The target is a nuclear transport factor 2 family protein from Rhodobacterales.

Target sequence: MLAADILQKFVDEMGEAVMRERFDDYRAGVRLPLDILTSVASLTVSTVEDLRGGFDDFTEMLRNRSVTDMIRVVMDAGFESPDCVVGIYETNLLSGDQHVVPPFYSKMWLCRSGDAWQATKIHNTTQDHRWPMLLSRVNPVQWPPKELIQ

Starting binder sequence: MDEKEKKDKKKMKKYFEQFKEMYDEGDYDYDEIKDLYDKMKKYSSVSSDEIESRLDFIEDYLEQLELLEELMEDFIP

Here is the predicted structure of the unmutated complex.
């Protein structure tokens, strides 16, 4: 199976878990600790409770924006090792046929666990003040404050 | 409203409609969006709240494309 096929199946299943608000399915796809990075910050999610907090914030945000569809498209992926897939994908958040935010991009690391795969690290192009990086509610490491523009 | 201001508002509306068409069809690249953004930004003094919100959307997307380039630089095997 190609690395891109593995990643595409994974992000489709995780996207479905998010859209249906099924935390147990989402949780099953994460190996804790989970590292989450943006260009301006990083954080480590170390507990199921903290993962649940981020999941709840994200699903609430999707509801508040009336998102009806989350579509991920893998752009590239490869095997970093037999047990590690690394790839980049695009996320589209739609309300009907309209993007609620611009498409954004993620780099993701998957580790093999038997016949399944689990995310261990994700680097998103979004920022905490910009949609949809709300998993940062748990123990943020560094979030430099943004100055207000007058 | 003088003729320059009226003409500038007409140009801003035209550029915004071009962006909407591009974005809704998904047929665009960074340089096309950047060029359109720069044209729209030139007339921002005559923009409405709606146009300003759409400029923020375009600006956010340009940022996503720039950060994507950073992700691509850090190797996928």
């Amino acid at each position: 199976m190609l690395a891109a096929d593995i990643l595409q199946k994974f992000v489709d299943e995780m996207g479905e878990a998010v859209m249906r608000e099924r935390f147990d399915d989402y949780r099953a796809g994460v190996r804790l600790p989970l590292d989450i990075l943006t260009s301006v910050a990083s954080l480590t999610v170390s507990t199921v409770e903290d993962l649940r907090g981020g999941f709840d914030d994200f699903t609430e945000m999707l509801r508040n924006r009336s998102v009806t569809d989350m579509i991920r498209v893998v752009m590239d992926a490869g095997f970093e090792s037999p047990d590690c897939v690394v790839g980049i994908y695009e996320t589209n958040l739609l309300s009907g046929d309209q993007h609620v935010v611009p498409p954004f991009y993620s780099k993701m690391w998957l580790c093999r666990s038997g016949d399944a795969w689990q995310a261990t690290k994700i680097h998103n192009t979004t920022q905490d003040h910009r949609w949809p990086m709300l998993l940062s509610r748990v123990n943020p490491v560094q979030w430099p404050p943004k100055e207000l523009i007058q | 409203m003088d003729e320059k201001e009226k003409k500038d508002k007409k140009k801003m509306k035209k550029y915004f409609e071009q962006f909407k068409e591009m974005y809704d069809e998904g047929d665009y690249d960074y340089d096309e969006i950047k060029d359109l953004y720069d044209k729209m930004k030139k007339y921002s003094s005559v923009s409405s709240d709606e146009i300003e919100s759409r400029l923020d959307f375009i600006e956010d997307y340009l940022e996503q494309l720039e950060l994507l380039e950073e992700l691509m630089e850090d190797f996928i095997p």

All structures and changes in binding described here are computed, not measured.

Trial 1 is Y61V/L67N, and predicted affinity shows a large decline from the working design, which at this point is the starting binder. Both positions lie in the binder's third helix, where Tyr61 rests against the target's Pro102 and Pro103, and Leu67 against its Thr125. The variant cannot be placed reliably on the target. Valine gives up a ring that suits proline surfaces and asparagine makes a hydrophobic contact polar, so either replacement could be responsible.

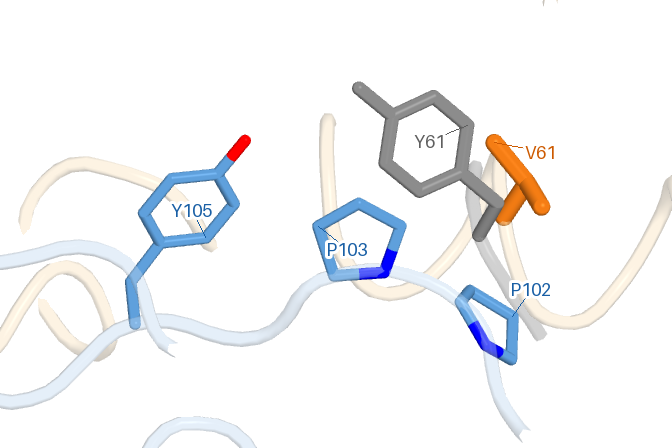
Y61V laid onto the earlier pose near Pro102, Pro103 and Tyr105, with the old side chain gray, the new one orange and target residues blue. Here and below, any dashes link polar atoms that lie close in one sampled model; the description keeps to bonds found in a majority of the models.

For L67V/L71R, in trial 2, predicted binding to the target is much lower. The binder's Leu71, also in the third helix, lies across the target's strand residues Tyr105, Ser106, Lys107 and His123 and the adjoining Thr125. No dependable binding mode emerges for the variant. Arginine may bring an unwelcome positive charge close to Lys107, while the shorter valine may fall short of Thr125.

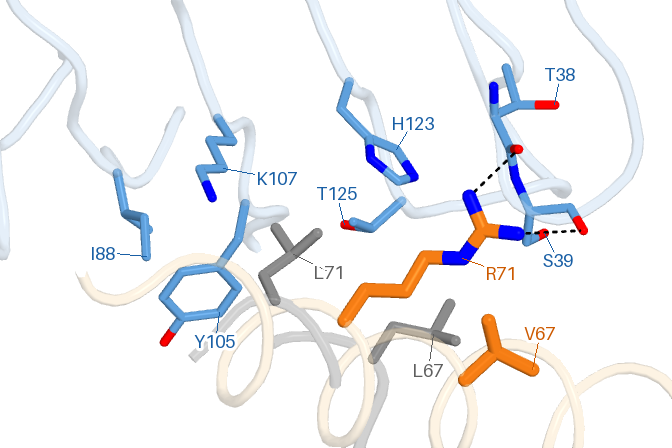
L67V/L71R with the target's Tyr105, Lys107, His123 and Thr125.

In trial 3, L68I/L71F is expected to make the binder much looser than the working design. The binder's Leu68 meets the target's Met75 and Tyr105, beside the patch covered by Leu71, and with both replaced the pose is uncertain. The new side chains are still hydrophobic, which suggests that shape also matters here: isoleucine branches next to the backbone, and phenylalanine is larger and flatter than leucine.

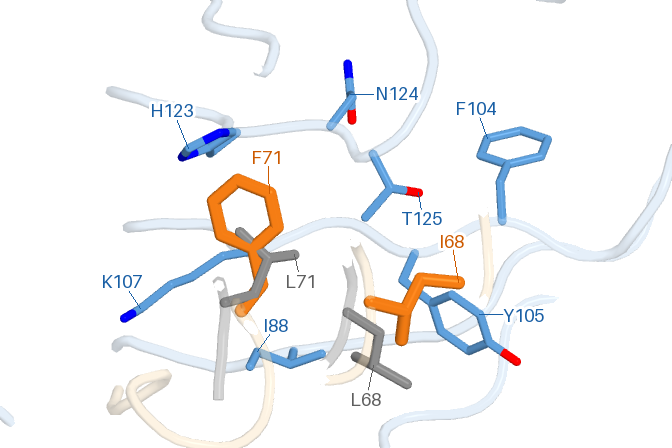
L68I/L71F laid onto the earlier pose, near the target's Ile88, Tyr105, Lys107 and His123.

Trial 4, L67F, brings a steep drop in predicted affinity from the working design. The binder's Leu67 touches only the target's Thr125, yet this replacement alone leaves the complex without a trustworthy pose. A ring may fit poorly there. Since the shorter asparagine and valine also appear in much weaker predictions, the site may prefer leucine's particular shape.

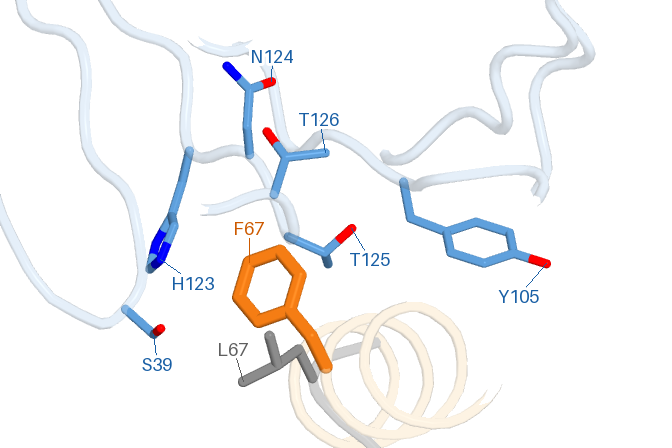
L67F laid onto the earlier pose, near the target's Ser39, His123 and Thr125.

For D24Q, in trial 5, modelled binding is far lower. Asp24, in the binder's first helix, has no consistent contact with the target, and the glutamine variant has no reliable placement. The replacement removes a negative charge, but the contacts do not explain the loss.

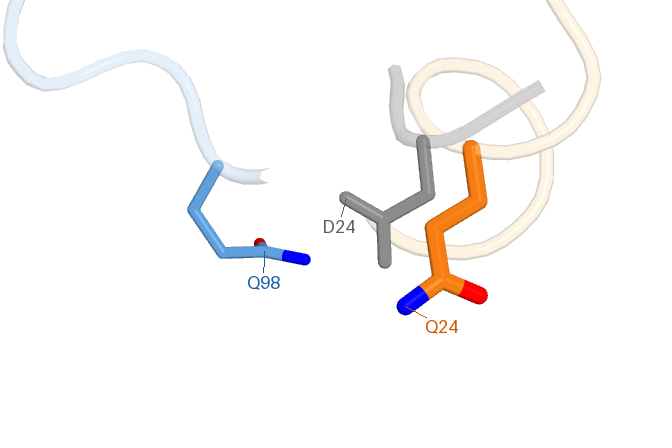
D24Q laid onto the earlier pose, near the target's Gln98.

F57Q, in trial 6, is predicted to make the binder much looser. Phe57, in the binder's third helix, sits against Val101 and Pro102 in a target loop. With glutamine, no convincing complex forms. These target side chains are nonpolar and offer an amide no hydrogen bond, so the loss of the ring's hydrophobic cover is a plausible cause.

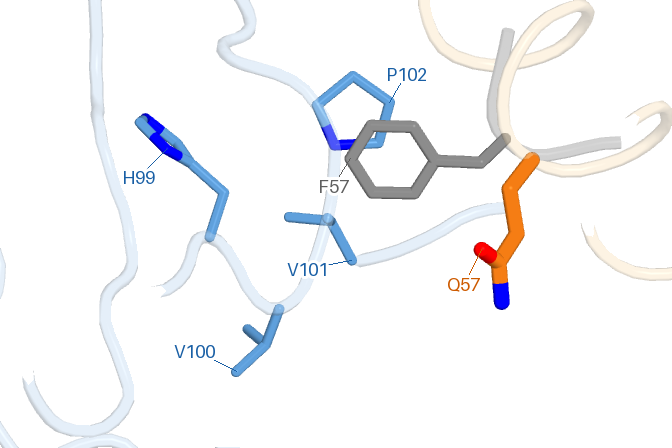
F57Q laid onto the earlier pose, beside the target's His99, Val101 and Pro102.

With Y28I/L68I, in trial 7, predicted affinity falls far below that of the working design. Tyr28 lies in a binder loop and makes no lasting target contact, whereas Leu68 meets the target's Met75 and Tyr105. The variant's position on the target is unresolved. L68I is shared with trial 3, which casts suspicion on isoleucine here, although it is never tested alone.

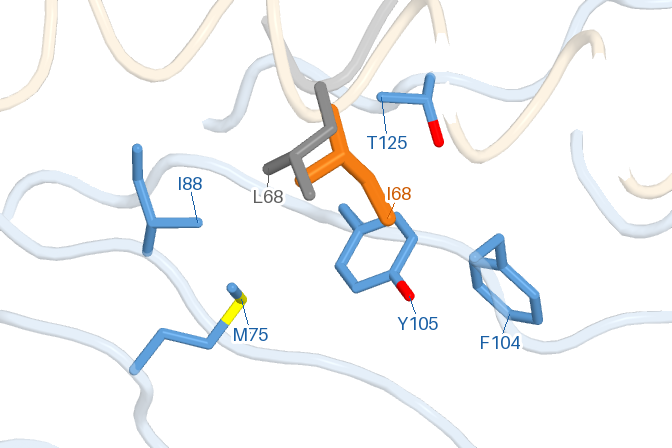
L68I laid onto the earlier pose, near the target's Met75, Ile88 and Tyr105.

For E52K, in trial 8, predicted binding is higher. Position 52 is in the binder's third helix, and neither glutamate nor lysine stays in touch with the target. The contacts therefore give no explanation, though reversing a charge in this acidic helix could affect the binder's fold or its long-range electrostatics. E52K is carried forward into the working design.

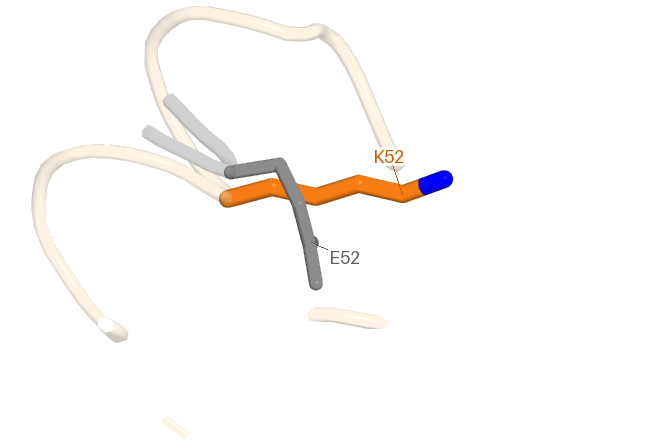
E52K, with no target residue close enough to be drawn.

In trial 9, Q64V/L67Y is expected to make the binder far looser than the working design. Gln64, in the binder's third helix, lies against the target's Phe104, Tyr105 and Thr125 and hydrogen-bonds to Thr125. In this design the binder's Leu67 touches Thr125 and Gln127. The variant finds no secure pose. Valine cannot make the side-chain hydrogen bond, and tyrosine puts a ring where phenylalanine has already fared badly, so both may contribute.

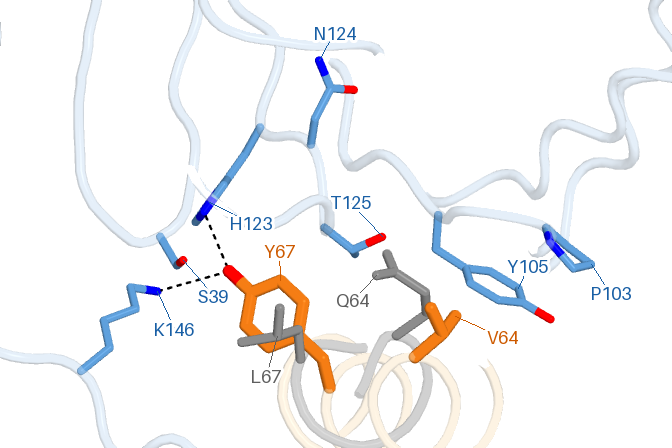
Q64V/L67Y with the target's Pro103, Tyr105, His123 and Thr125.

Trial 10, R54G, gives a large decline in predicted affinity. Arg54, in the binder's third helix, has no persistent target contact in the working design, yet the glycine variant cannot be docked with any certainty. No lost contact accounts for this. Glycine tends to destabilize helices, and it may weaken the one that carries most of the binding residues.

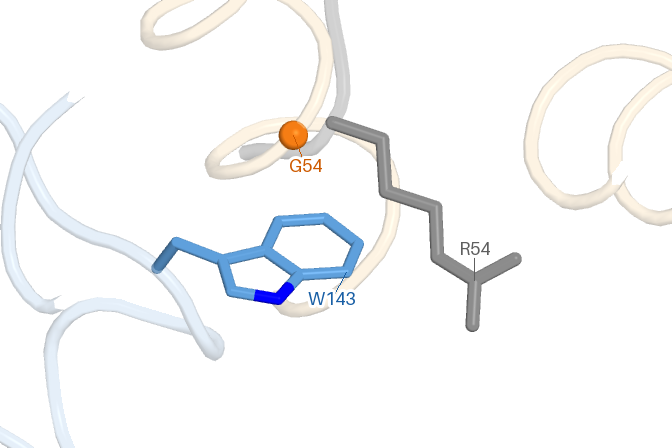
R54G laid onto the earlier pose, near the target's Trp143.

For Y23F/E50D, in trial 11, computed binding is higher. In the working design, Tyr23 of the binder's first helix rests against the target's His99 and Pro103 and hydrogen-bonds to Glu90 and Asn92. Phenylalanine keeps the ring contacts and gives up the hydrogen bonds. In the third helix, Glu50 has no regular partner, while the shorter Asp50 grazes the target's Pro145, Lys146 and Glu147.

Elsewhere, the binder's Lys13 and Phe16 now reach the target's Leu148 and its Lys20 reaches Trp143, while its Tyr61 loses a hydrogen bond to Tyr105. The new contacts with the target's C-terminal tail may outweigh the lost hydrogen bonds, but this trial cannot divide the credit between the replacements. Both join the working design.

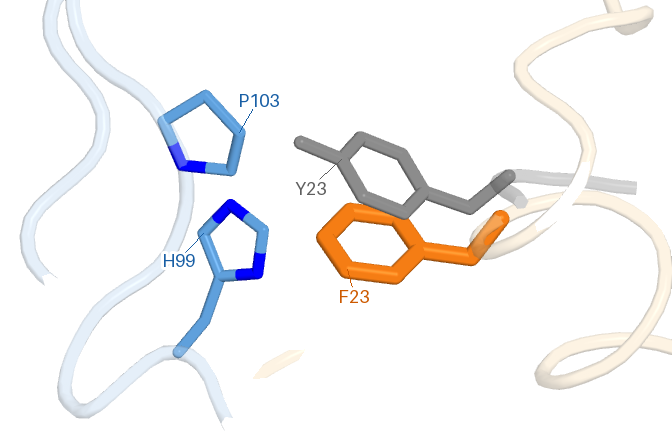
Y23F beside the target's His99 and Pro103, with the old binder laid onto the new pose.

F19W/S53R, in trial 12, is predicted to make the binder much looser. Phe19, in the binder's first helix, lies against the target's Trp143, and Ser53, in the third, just brushes the target's Arg137. The variant has no well-defined pose. Tryptophan may be too bulky next to Trp143, or the new arginine may be repelled by Arg137.

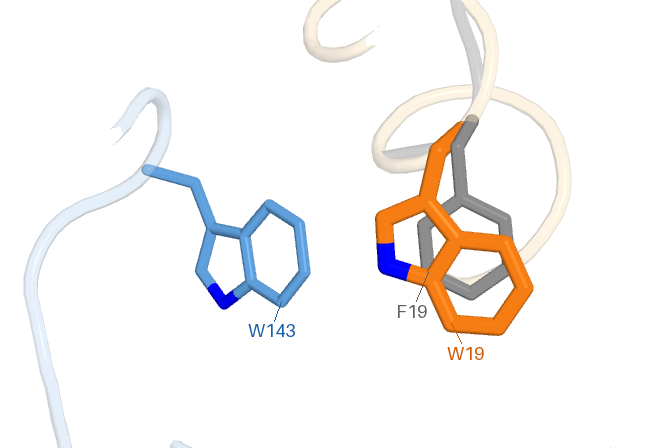
F19W laid onto the earlier pose, next to the target's Trp143.

With Y28R/Y61F, in trial 13, predicted affinity improves on the working design. Where the binder's Tyr28 has no stable partner, Arg28 forms a salt bridge from the loop to the target's Glu90. Phe61 keeps tyrosine's contacts with the target's Pro102 and Pro103, so the ring appears sufficient there. The binder's Asp50 also settles against Pro145 and hydrogen-bonds to the backbone of Lys146. The salt bridge is an appealing explanation, as it gives Glu90 a partner again, but neither replacement is tested alone. Both are carried forward.

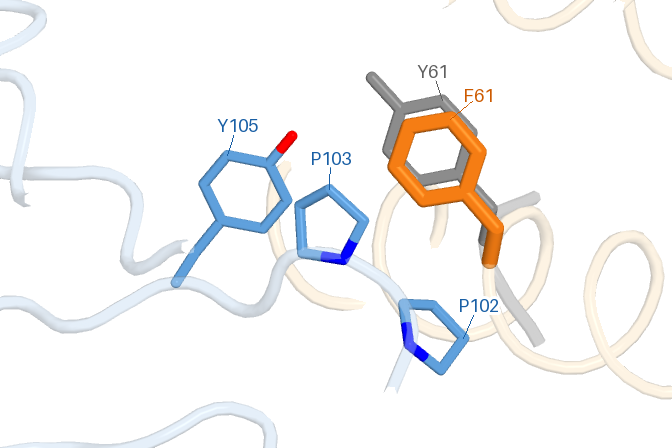
Y61F with the target's Pro102, Pro103 and Tyr105.

For F16L/E66K, in trial 14, predicted binding is about steady. Phe16, in the binder's first helix, spans the target's Trp143, Pro145 and Leu148, and the smaller leucine keeps Trp143 and Pro145. Position 66, in the third helix, stays clear of the target with either charge. The binder's Phe57 and Ile58 also lose contact with Trp143, and its Asp60 loses a salt bridge to Arg137. These losses seem to be tolerated or offset, and the working design is unchanged.

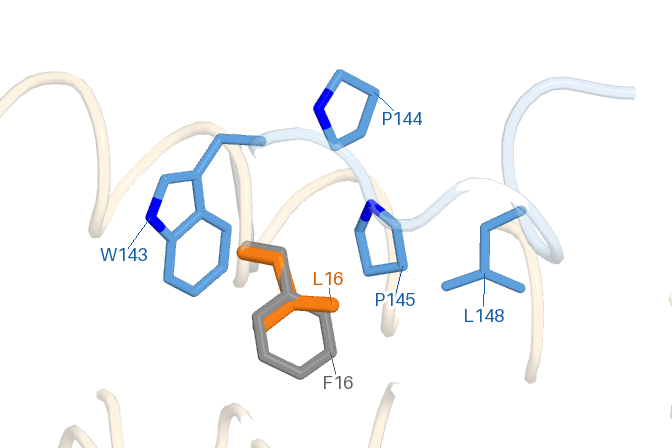
F16L with the target's Trp143, Pro145 and Leu148.

In trial 15, Q18E/M72R is expected to leave the binder neither tighter nor looser. Position 18, in the binder's first helix, has no settled target contact before or after. Met72, late in the third helix, leans on the target's Ile88, whereas arginine only skims Met75 and Ile88. Methionine's contact thus seems to be a minor one. Neither replacement is kept.

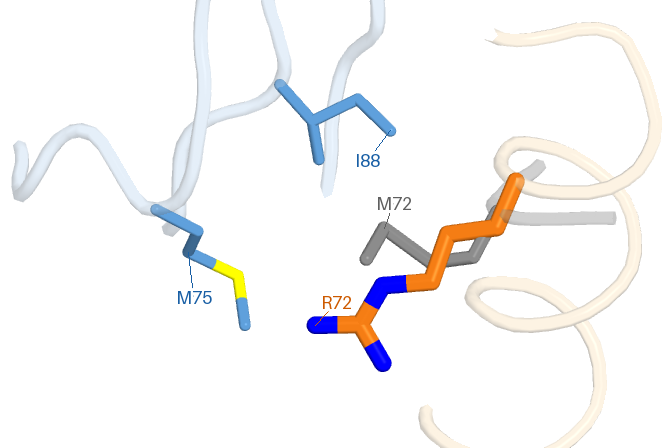
M72R in trial 15, near the target's Met75 and Ile88.

Trial 16, E17R/M72R, shows no real departure from the working design in predicted affinity. Position 17, in the binder's first helix, does not engage the target as glutamate or arginine, and Arg72 again makes only glancing contact with the target's Met75 and Ile88. The binder's Phe61 gains a contact with Tyr105, while its Lys9, Met12 and Phe16 lose theirs with Leu148. As in trial 14, some contact with Leu148 appears dispensable. The working design stays as it is.

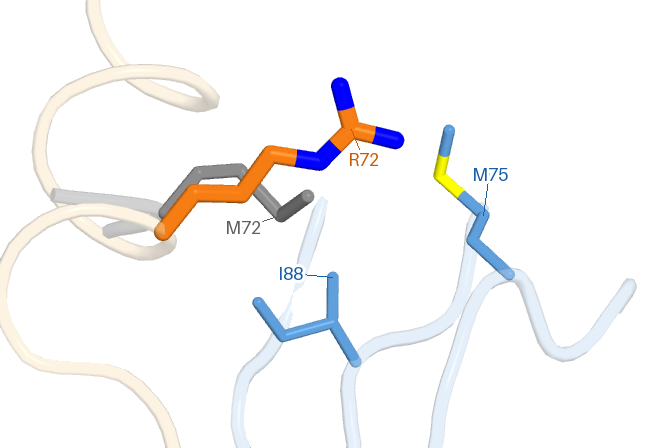
M72R in trial 16, beside the target's Met75 and Ile88.

For F23Y, in trial 17, modelled binding is much lower. The binder's restored tyrosine still rests against the target's His99 and Pro103 and adds a hydrogen bond to His99, but Asp50 loses its hold on Pro145 and the Lys146 backbone. The hydroxyl does not regain its earlier partners, Glu90 and Asn92, and accommodating it may shift the binder enough to disturb the tail contacts. This single replacement shows that the predictions prefer phenylalanine in this design, despite tyrosine's extra hydrogen bond.

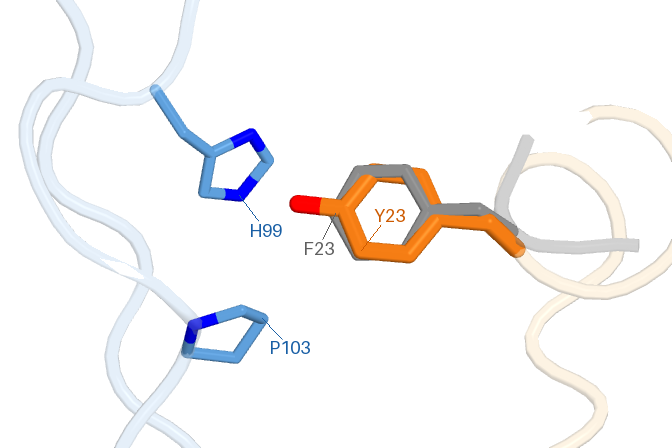
F23Y with the target's His99 and Pro103.

L67M/D74P, in trial 18, is predicted to make the binder far looser than the working design. Met67 keeps leucine's contact with the target's Thr125. Asp74, in the loop after the binder's third helix, lightly touches the target's Lys107, and proline loses that contact. Farther away, the binder's Asp50 and Ile51 lose contact with Pro145, and its Ile58 with Trp143. Either proline's rigid backbone or methionine's different shape could alter how the helix sits.

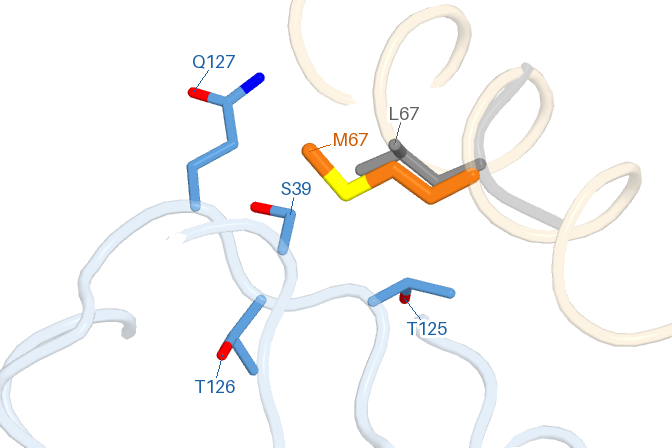
L67M with the target's Ser39, Thr125 and Gln127.

The best design overall comes from trial 13 and carries Y23F/Y28R/E50D/E52K/Y61F. It is predicted to bind far better than the starting binder, and its interface is modelled with confidence.

Final binder sequence: MDEKEKKDKKKMKKYFEQFKEMFDEGDRDYDEIKDLYDKMKKYSSVSSDDIKSRLDFIEDFLEQLELLEELMEDFIP

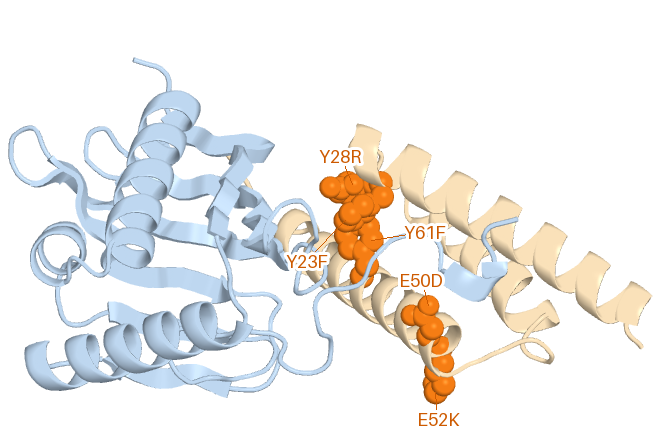
The whole final complex, with the target pale blue, the binder pale orange and the side chains that differ from the start as orange spheres.

Against this target, the predictions favor a long helix that lays hydrophobic side chains along the strands and the loop from His99 to Pro103. On the loop they favor aromatic rings: the binder's Phe23 against His99 and Pro103, Phe57 against Val101 and Pro102, and Phe61 against both prolines. Around the target's Tyr105 and Thr125, they favor leucines at binder positions 67, 68 and 71, with Gln64 hydrogen-bonding to Thr125. Every variant that changes these residues around Thr125 and Tyr105 has much weaker predicted binding, although only L67F is tested alone.

The target's tail, from Trp143 to Leu148, offers another largely hydrophobic surface. In the final model the binder's Phe16, Phe19, Ile51, Arg54 and Ile58 meet it, and Asp50 hydrogen-bonds to the Lys146 backbone. Polar pairs complete the interface, with the binder's Arg28 facing Glu90, Asp60 facing Arg137 and Glu63 facing Gln127. Lysine is favored at binder position 52 without any direct contact, while positions 16, 17, 18, 66 and 72 tolerate the paired replacements tried.

The predictions argue against a ring at binder position 67, glutamine at 57 or 24, glycine at 54 and, in the final design, tyrosine at 23. With less certainty, because they come in pairs, they also discourage valine at 61 or 64, isoleucine at 68, arginine or phenylalanine at 71, tryptophan at 19, arginine at 53 and proline at 74.